# Mutations in a minibinder against a DUF1971 domain

The target was a DUF1971 domain-containing protein from Alphaproteobacteria, and the sequence used may represent a single domain of it. The binder was a helical minibinder of 67 residues. All structures and binding effects described here came from computation, with none measured by experiment.

Target sequence: MRKKLPDNVEKYSESPLFNEQTIPAKLASNHDLKAGVWGKVCVVSGILEYIIPGDPDEVHVIREGEHIISEPEQVHFVRSVGPVEFKVEFYR

Starting binder: DEEAKKILVKVMTEANPGVPPENYRKALSPEDVKAFKELLKTMSPEEAFKAFLKSDDNPWAEFFPMS

In silico complex, binder last:
């Protein structure tokens, strides 16, 4: 079951649109958001995987028109499955 | 503010050249541009960009490599 944004946060920033060739290296490797910061990873087209590293890795497949919420301080990364377009919205 | 925005978009595009410059222009807020403009008063564009990315409240750091 995917996380939901808290009722008391507001969007304060968003990324440019990225594709499979422009995914920033930091997003494609283990990273986390600062305390109090939530991310909303929105897939505009194609397929993106959102991965929480572990034993085993927890893999979430995000398809066109879907999103996943990235909670503060949770280590994660993303990777494309073929052509994709996505953006990240930030809330606090 | 227009010249500072042009400089910021240029340095962002140089750091990640596959992203079209207009995508950076659409995502940047007036507050982002004002913060960068203040940094340009005392630094080169490259130095100002690195300082801009180090701001505690700036999510743009998530999208560019740290050096």

The site on the target combined strand residues (Tyr12, Ser13, Glu14, Phe90 and Arg92), loop residues (Ser15, Pro16, Leu17, Phe18, Thr22, Pro24 and Lys34) and two helical residues (Lys26 and Leu27). In the starting model, binder Val19, Tyr24, Ala27 and Trp60 gathered around target Pro16, while binder Pro59 and Phe63 both reached target Phe90. Binder Asp57 and Glu62 formed salt bridges with target Arg92 and Lys26, respectively.

Each candidate was made from the parent sequence, meaning the best design up to that point, and was compared with it. All mutations were in the binder.

## Lys10Arg

Lys10, in the binder's first helix, had no steady contact with the target. Predicted affinity for the Lys10Arg candidate stayed about the same. Arginine made no lasting contact either, so exchanging one positive side chain for another probably mattered little here. The parent sequence was kept.

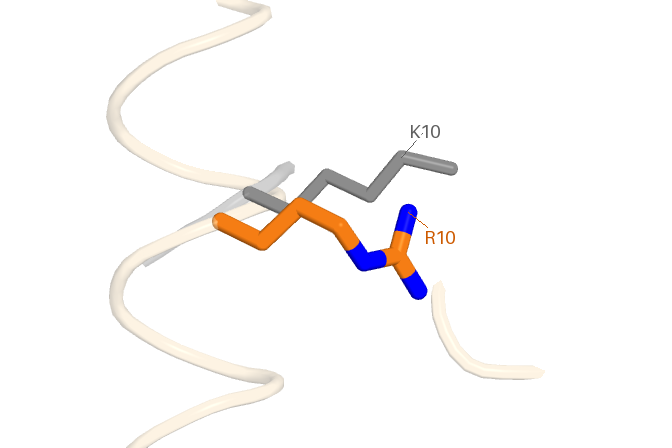
Lys10Arg, with the old side chain in gray and the new one in orange; target residues, blue in these close-ups, are too distant to be drawn here. In every panel, a dashed line is a polar contact in that particular model; the text goes by what most predictions agree on, which may be fewer bonds.

## Asn16Val

Binder Asn16 sat in the loop after the first helix and only grazed target Phe18 and Thr22. With Asn16Val, modelled binding went up, and this candidate became the parent sequence.

Valine itself had no steady target contact. Elsewhere, binder Asn23 gained a hydrogen bond to the backbone of target Leu17, and binder Phe63 gained contact with target Pro16. The benefit may have been indirect, through a shift in how the loop and its neighbors settled.

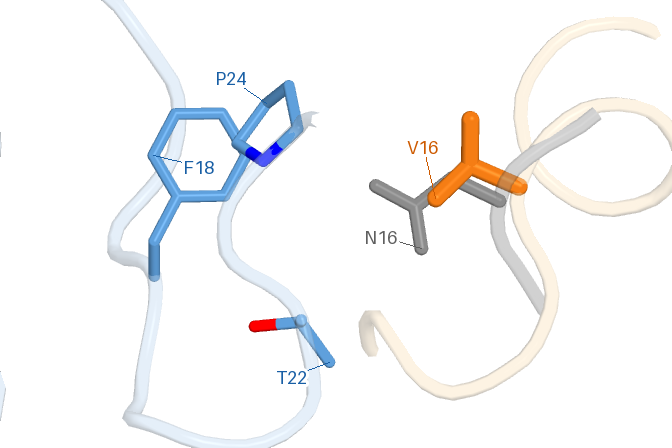
Asn16Val, with target Phe18, Thr22 and Pro24.

## Val16His

The next mutation replaced that same valine, which held no consistent contact with the target. For Val16His, the predicted direction of binding was upward, and histidine was carried forward.

His16 formed a hydrogen bond to the backbone of target Thr22. Binder Val19 picked up contact with target Pro16, while the Asn23 hydrogen bond disappeared. The imidazole ring likely offered a polar group at a reach that suited the target backbone, something valine lacked and the shorter asparagine had not achieved.

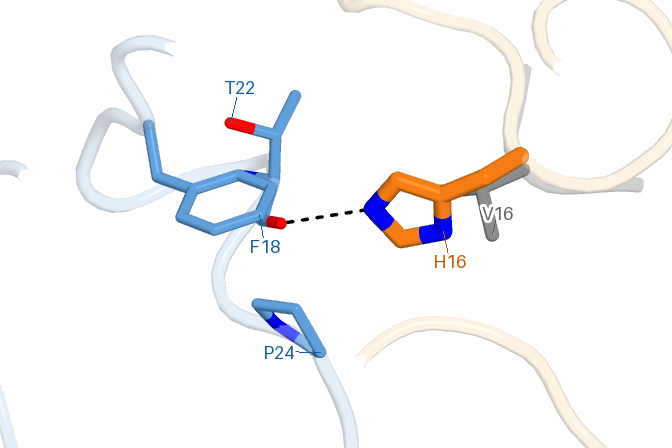
Val16His, with target Phe18, Thr22 and Pro24.

## Asp57Pro

Binder Asp57, in the loop before the fifth helix, formed a salt bridge with target Lys34 in this parent sequence. Predicted affinity for the Asp57Pro candidate fell sharply, and it was set aside.

Proline merely brushed target Arg92. The mutation removed a negative charge near two basic target residues, and it also restricted the backbone just ahead of binder Pro59 and Trp60. Either change could have contributed.

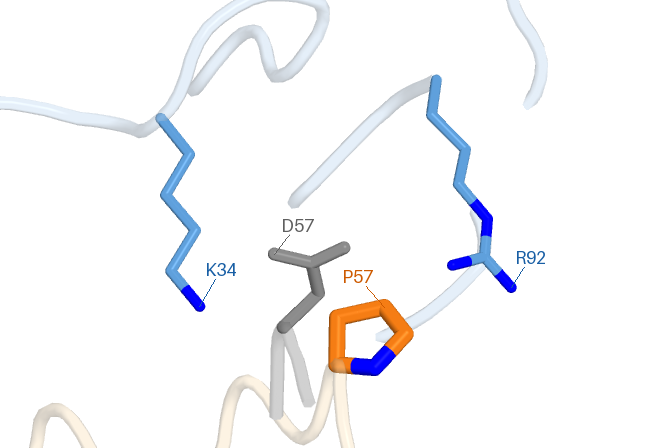
Asp57Pro, with target Lys34 and Arg92.

## Lys50Arg

Lys50, in the binder's fourth helix, made no regular contact with the target. After Lys50Arg, computed binding stayed about where it was, and lysine was retained. Arginine also stayed clear of the target, and binder Val19 lost its contact with target Pro16 at no evident cost.

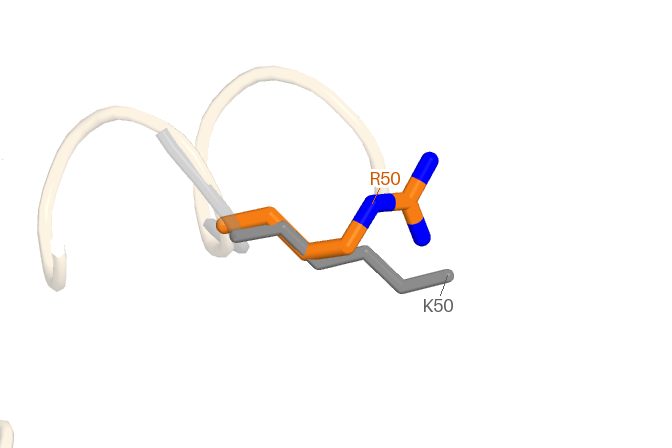
Lys50Arg, with no target residue near enough to be drawn.

## Ala27Gly

Binder Ala27, in the second helix, rested against target Glu14 and Pro16. Ala27Gly sent predicted binding steeply downward, and the parent sequence stood.

The candidate could not be placed confidently on the target, so its contacts were unknown. Glycine removed the methyl group that had done the packing, and it also tends to destabilize helices. Both were plausible reasons for the loss.

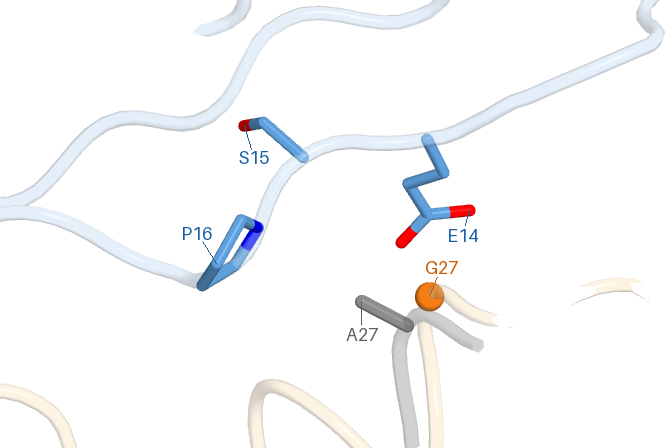
Ala27Gly, with target Glu14, Ser15 and Pro16.

## Ala27Ser

This candidate added a hydroxyl to the alanine that lay against target Glu14 and Pro16. Predicted affinity for Ala27Ser went down, and it was not adopted.

Serine still touched Pro16 and formed a hydrogen bond to the backbone of target Ser15, but it no longer packed against Glu14. The new bond apparently did not repay the cost of moving a polar group out of water and into a close-fitting spot.

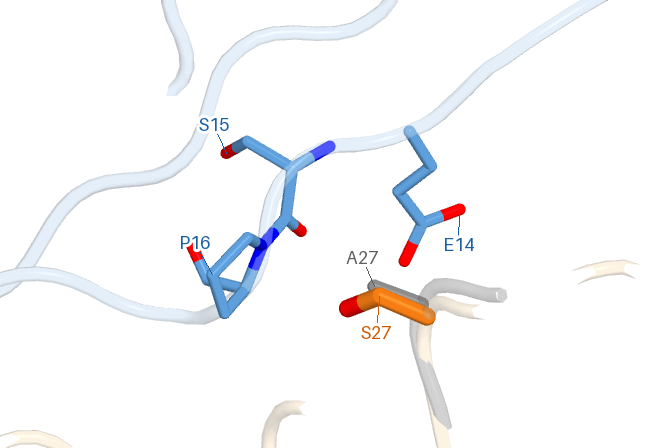
Ala27Ser, with target Glu14, Ser15 and Pro16.

## Ala27Lys

Here a long, positive side chain replaced the methyl group facing target Glu14 and Pro16. With Ala27Lys, modelled binding dropped heavily, so alanine stayed.

No reliable binding arrangement emerged. Although lysine could in principle have paired with Glu14, there was probably too little room for it. Together with glycine and serine, this suggested a space suited to a small nonpolar group.

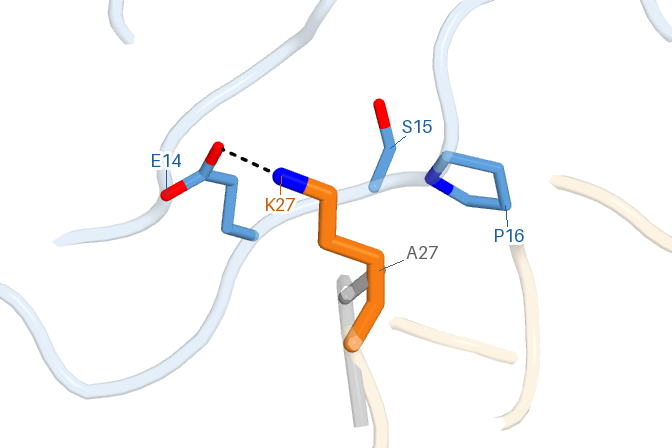
Ala27Lys, with target Glu14, Ser15 and Pro16.

## Asp57Glu

This mutation lengthened the binder aspartate that paired with target Lys34. Asp57Glu moved predicted binding in neither direction to any clear degree, and the parent sequence was unchanged.

Glutamate formed a salt bridge with target Arg92 instead. Binder Asn23 regained its hydrogen bond to the target Leu17 backbone, while binder Val19 and Pro59 lost contact with target Pro16 and Tyr12, respectively. Unlike proline, either acid seemed acceptable, and the identity of its basic partner appeared to matter little.

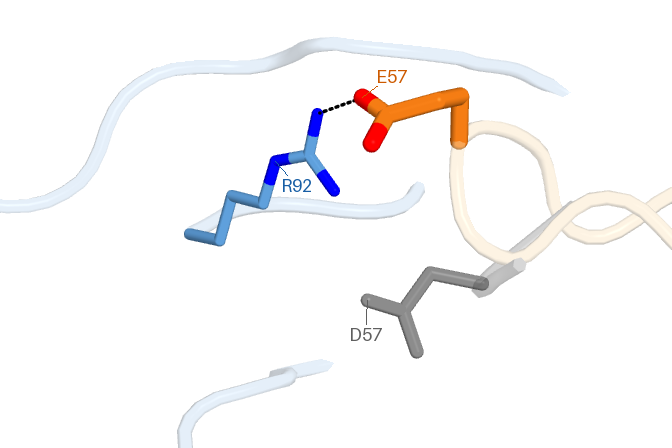
Asp57Glu, with the old binder laid onto the new pose and target Arg92 shown.

## Phe63Glu

Binder Phe63, in the fifth helix, packed against target Ser15, Phe18, Pro24, Leu27 and Phe90. Predicted affinity for the Phe63Glu candidate was far lower, and it was dropped.

The modelling gave no trustworthy pose. The patch was largely hydrophobic, so glutamate would likely have sacrificed the ring's packing and brought a charge into surroundings that could not stabilize it.

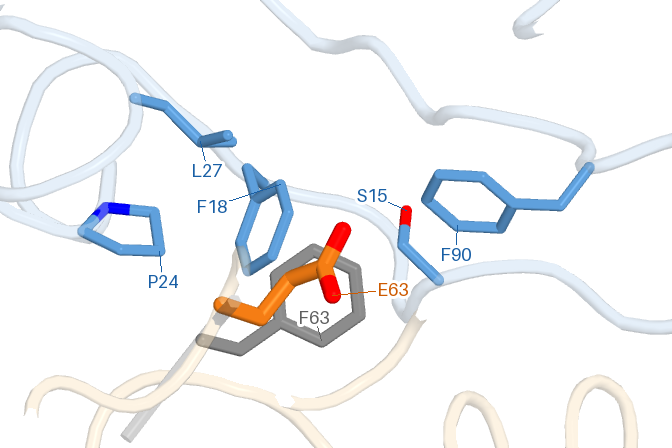
Phe63Glu, with target Ser15, Phe18, Pro24, Leu27 and Phe90.

## Phe63Tyr

This candidate added a hydroxyl to the ring that spanned the target patch from Ser15 and Phe18 to Leu27 and Phe90. With Phe63Tyr, computed binding declined, and phenylalanine was kept.

Tyrosine touched target Ser15, Pro16, Phe18 and Pro24, but no longer Leu27 or Phe90. Binder Asn23 gained the hydrogen bond to the target Leu17 backbone, and binder Val19 lost contact with target Pro16. The hydroxyl probably displaced the ring from part of the hydrophobic patch, so being aromatic was not enough.

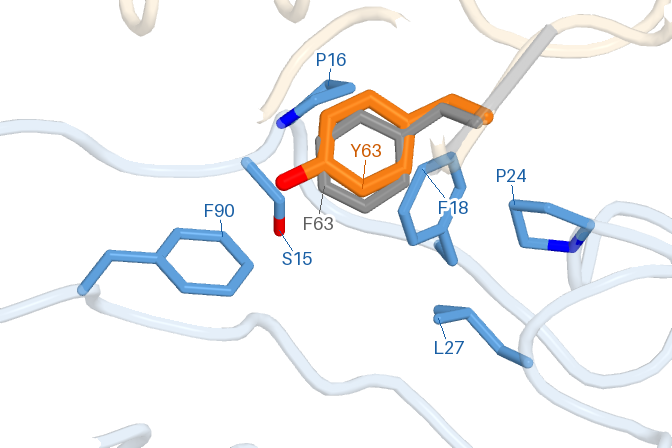
Phe63Tyr, with target Ser15, Pro16, Phe18, Pro24, Leu27 and Phe90.

## Asn23Ile, Glu62Leu and Phe63Tyr

Binder Asn23, in the second helix, lightly touched target Pro16 and Leu17. Glu62, in the fifth helix, packed against target Lys26 and formed a salt bridge with it, and Phe63 occupied the hydrophobic patch. For the three mutations together, the predicted direction was sharply downward, and none was carried forward.

The binder's placement became uncertain. Tyrosine alone had cost less, which suggested further harm from one or both of the other mutations. Leucine would have left Lys26 without its polar partner, but that effect was not isolated.

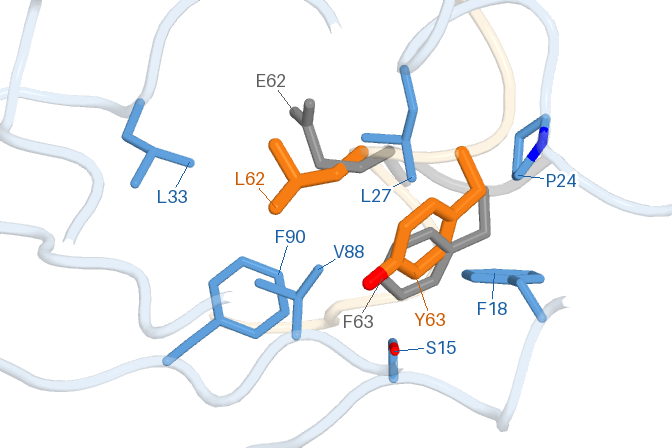
Phe63Tyr and Glu62Leu, with target residues including Phe18, Pro24, Leu27 and Phe90.

## Tyr24Trp

Binder Tyr24, in the second helix, lay against target Pro16. Predicted affinity for the Tyr24Trp candidate fell a long way, and tyrosine remained.

Tryptophan still packed against Pro16, and binder Asp57 gained a salt bridge with target Arg92, so the contacts did not explain the loss. The larger ring may have strained the binder's own packing.

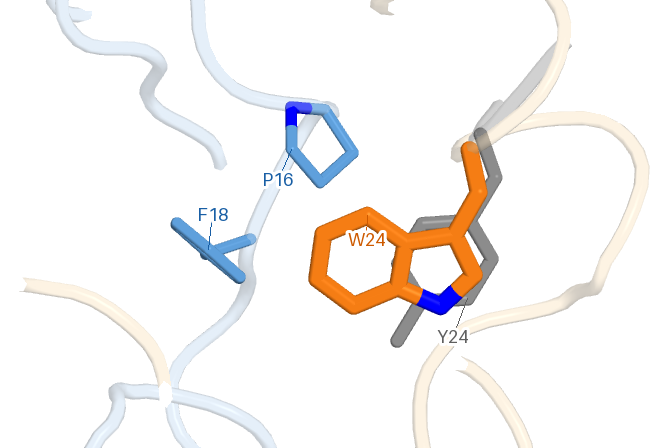
Tyr24Trp, with target Pro16 and Phe18.

## Asp32Glu and Glu62Asn

Binder Asp32, in the third helix, had no steady target contact, while Glu62 lay along target Lys26 in a salt bridge. With Asp32Glu and Glu62Asn, modelled binding rose, and both entered the parent sequence.

Glu32 formed a hydrogen bond to target Ser13, plausibly because of its extra methylene. Asn62 kept the packing against Lys26 and replaced the salt bridge with a hydrogen bond. A negative charge at position 62 was therefore dispensable in this combination, although neither mutation could be credited alone.

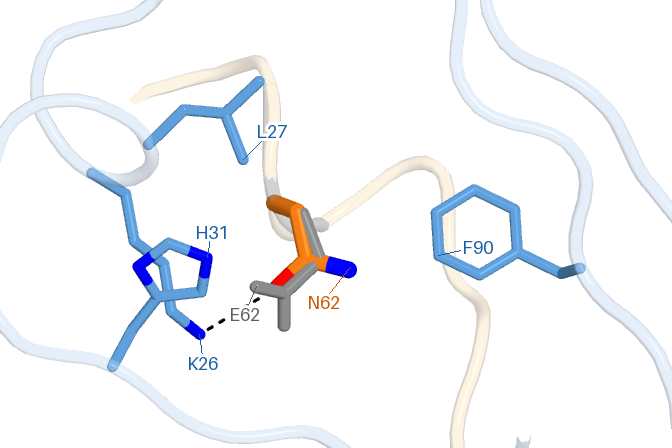
Glu62Asn, with target Lys26, Leu27, His31 and Phe90.

## Gly18Gln and Ala27Leu

Binder Gly18, in the loop carrying His16, made only glancing contact with target Thr22, and Ala27 still sat against target Glu14 and Pro16. The pair of mutations took predicted binding far downward, and the candidate was discarded.

No dependable pose was found. Crowding by leucine would fit the earlier results at position 27, but replacing glycine could also have distorted the loop, and the two effects could not be separated.

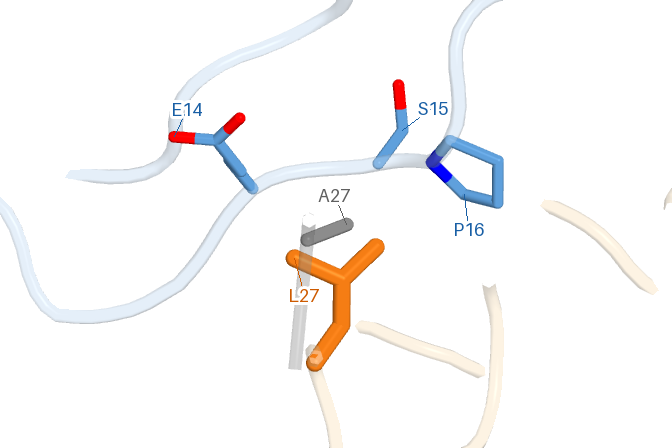
Ala27Leu, with target Glu14, Ser15 and Pro16.

## Thr13Val, Lys50Arg and Ser55Glu

Binder Thr13 in the first helix, Lys50 in the fourth and Ser55 in a loop all lacked steady contact with the target. Predicted affinity for the triple mutant went up, and it became the parent sequence.

None of the new side chains engaged the target consistently, and binder Asp57 lost its packing against target Lys34, so the contacts left the gain unexplained. An effect on the binder's own fold was possible. Lys50Arg had been roughly neutral in an earlier parent sequence, but the individual contributions here were unknown.

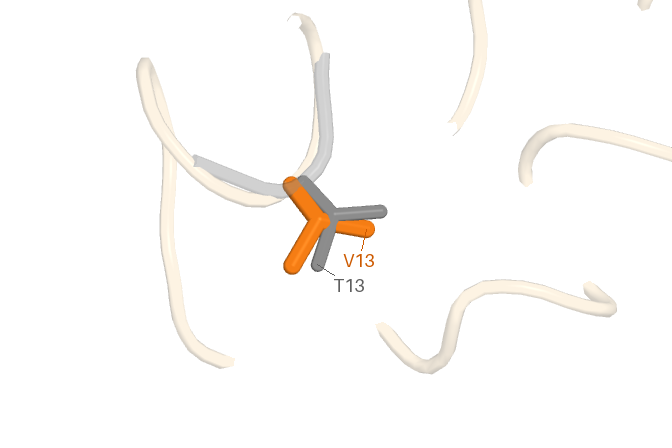
Thr13Val, with no target residue within drawing range.

## Tyr24Lys and Asp57Thr

Binder Tyr24 packed against target Pro16, while Asp57 by now only skimmed target Tyr12, Lys34 and Arg92. With Tyr24Lys and Asp57Thr, computed binding fell steeply, and the parent sequence was retained.

The candidate had no convincing placement on the target. Lysine removed an aromatic face from beside Pro16, and threonine removed the loop's acid at position 57. Both positions had already proved sensitive, so either mutation could have been responsible.

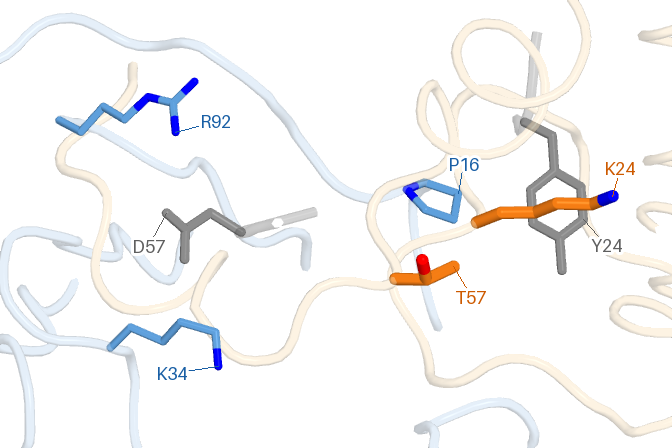
Asp57Thr and Tyr24Lys, with the variant laid onto the earlier design's pose beside target Pro16, Lys34 and Arg92.

## The final design and what the target favored

The best design was the candidate that added Thr13Val, Lys50Arg and Ser55Glu, having inherited Asn16His (by way of valine), Asp32Glu and Glu62Asn. Its predicted binding was far better than that of the starting binder, and its interface was modelled with confidence.

Final binder: DEEAKKILVKVMVEAHPGVPPENYRKALSPEEVKAFKELLKTMSPEEAFRAFLKEDDNPWANFFPMS

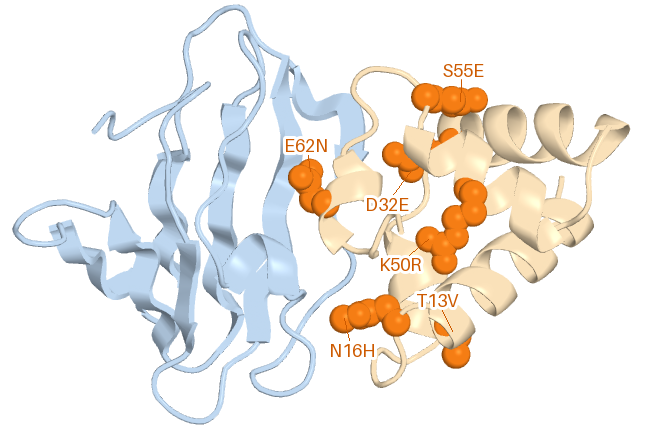
The whole final complex, with the target in pale blue, the binder in pale orange and the side chains that differ from the start as orange spheres.

The predictions favored close, mostly nonpolar packing around target Pro16 and the patch formed by Phe18, Pro24, Leu27 and Phe90. Binder position 63 did best with phenylalanine, position 27 with the small methyl group of alanine, and position 24 with tyrosine. Binder Val19 and Trp60 also covered target Pro16, and binder Pro59 lay against target Tyr12, Ser13 and Phe90, but these three were never mutated.

Around that core, the predictions favored polar side chains of suitable reach. Binder His16 bonded to the backbone of target Thr22 and packed against Pro24, while Glu32 and Asn62, tested only as a pair, bonded to target Ser13 and Lys26. Position 57 accepted either acid, although the final design had no steady salt bridge there.

The changes to avoid, according to the predictions, were a hydroxyl or negative charge at binder position 63, glycine, serine or a long side chain at 27, tryptophan at 24 and proline at 57. A new hydrogen bond was no assurance of better modelled binding when it came at the expense of core packing.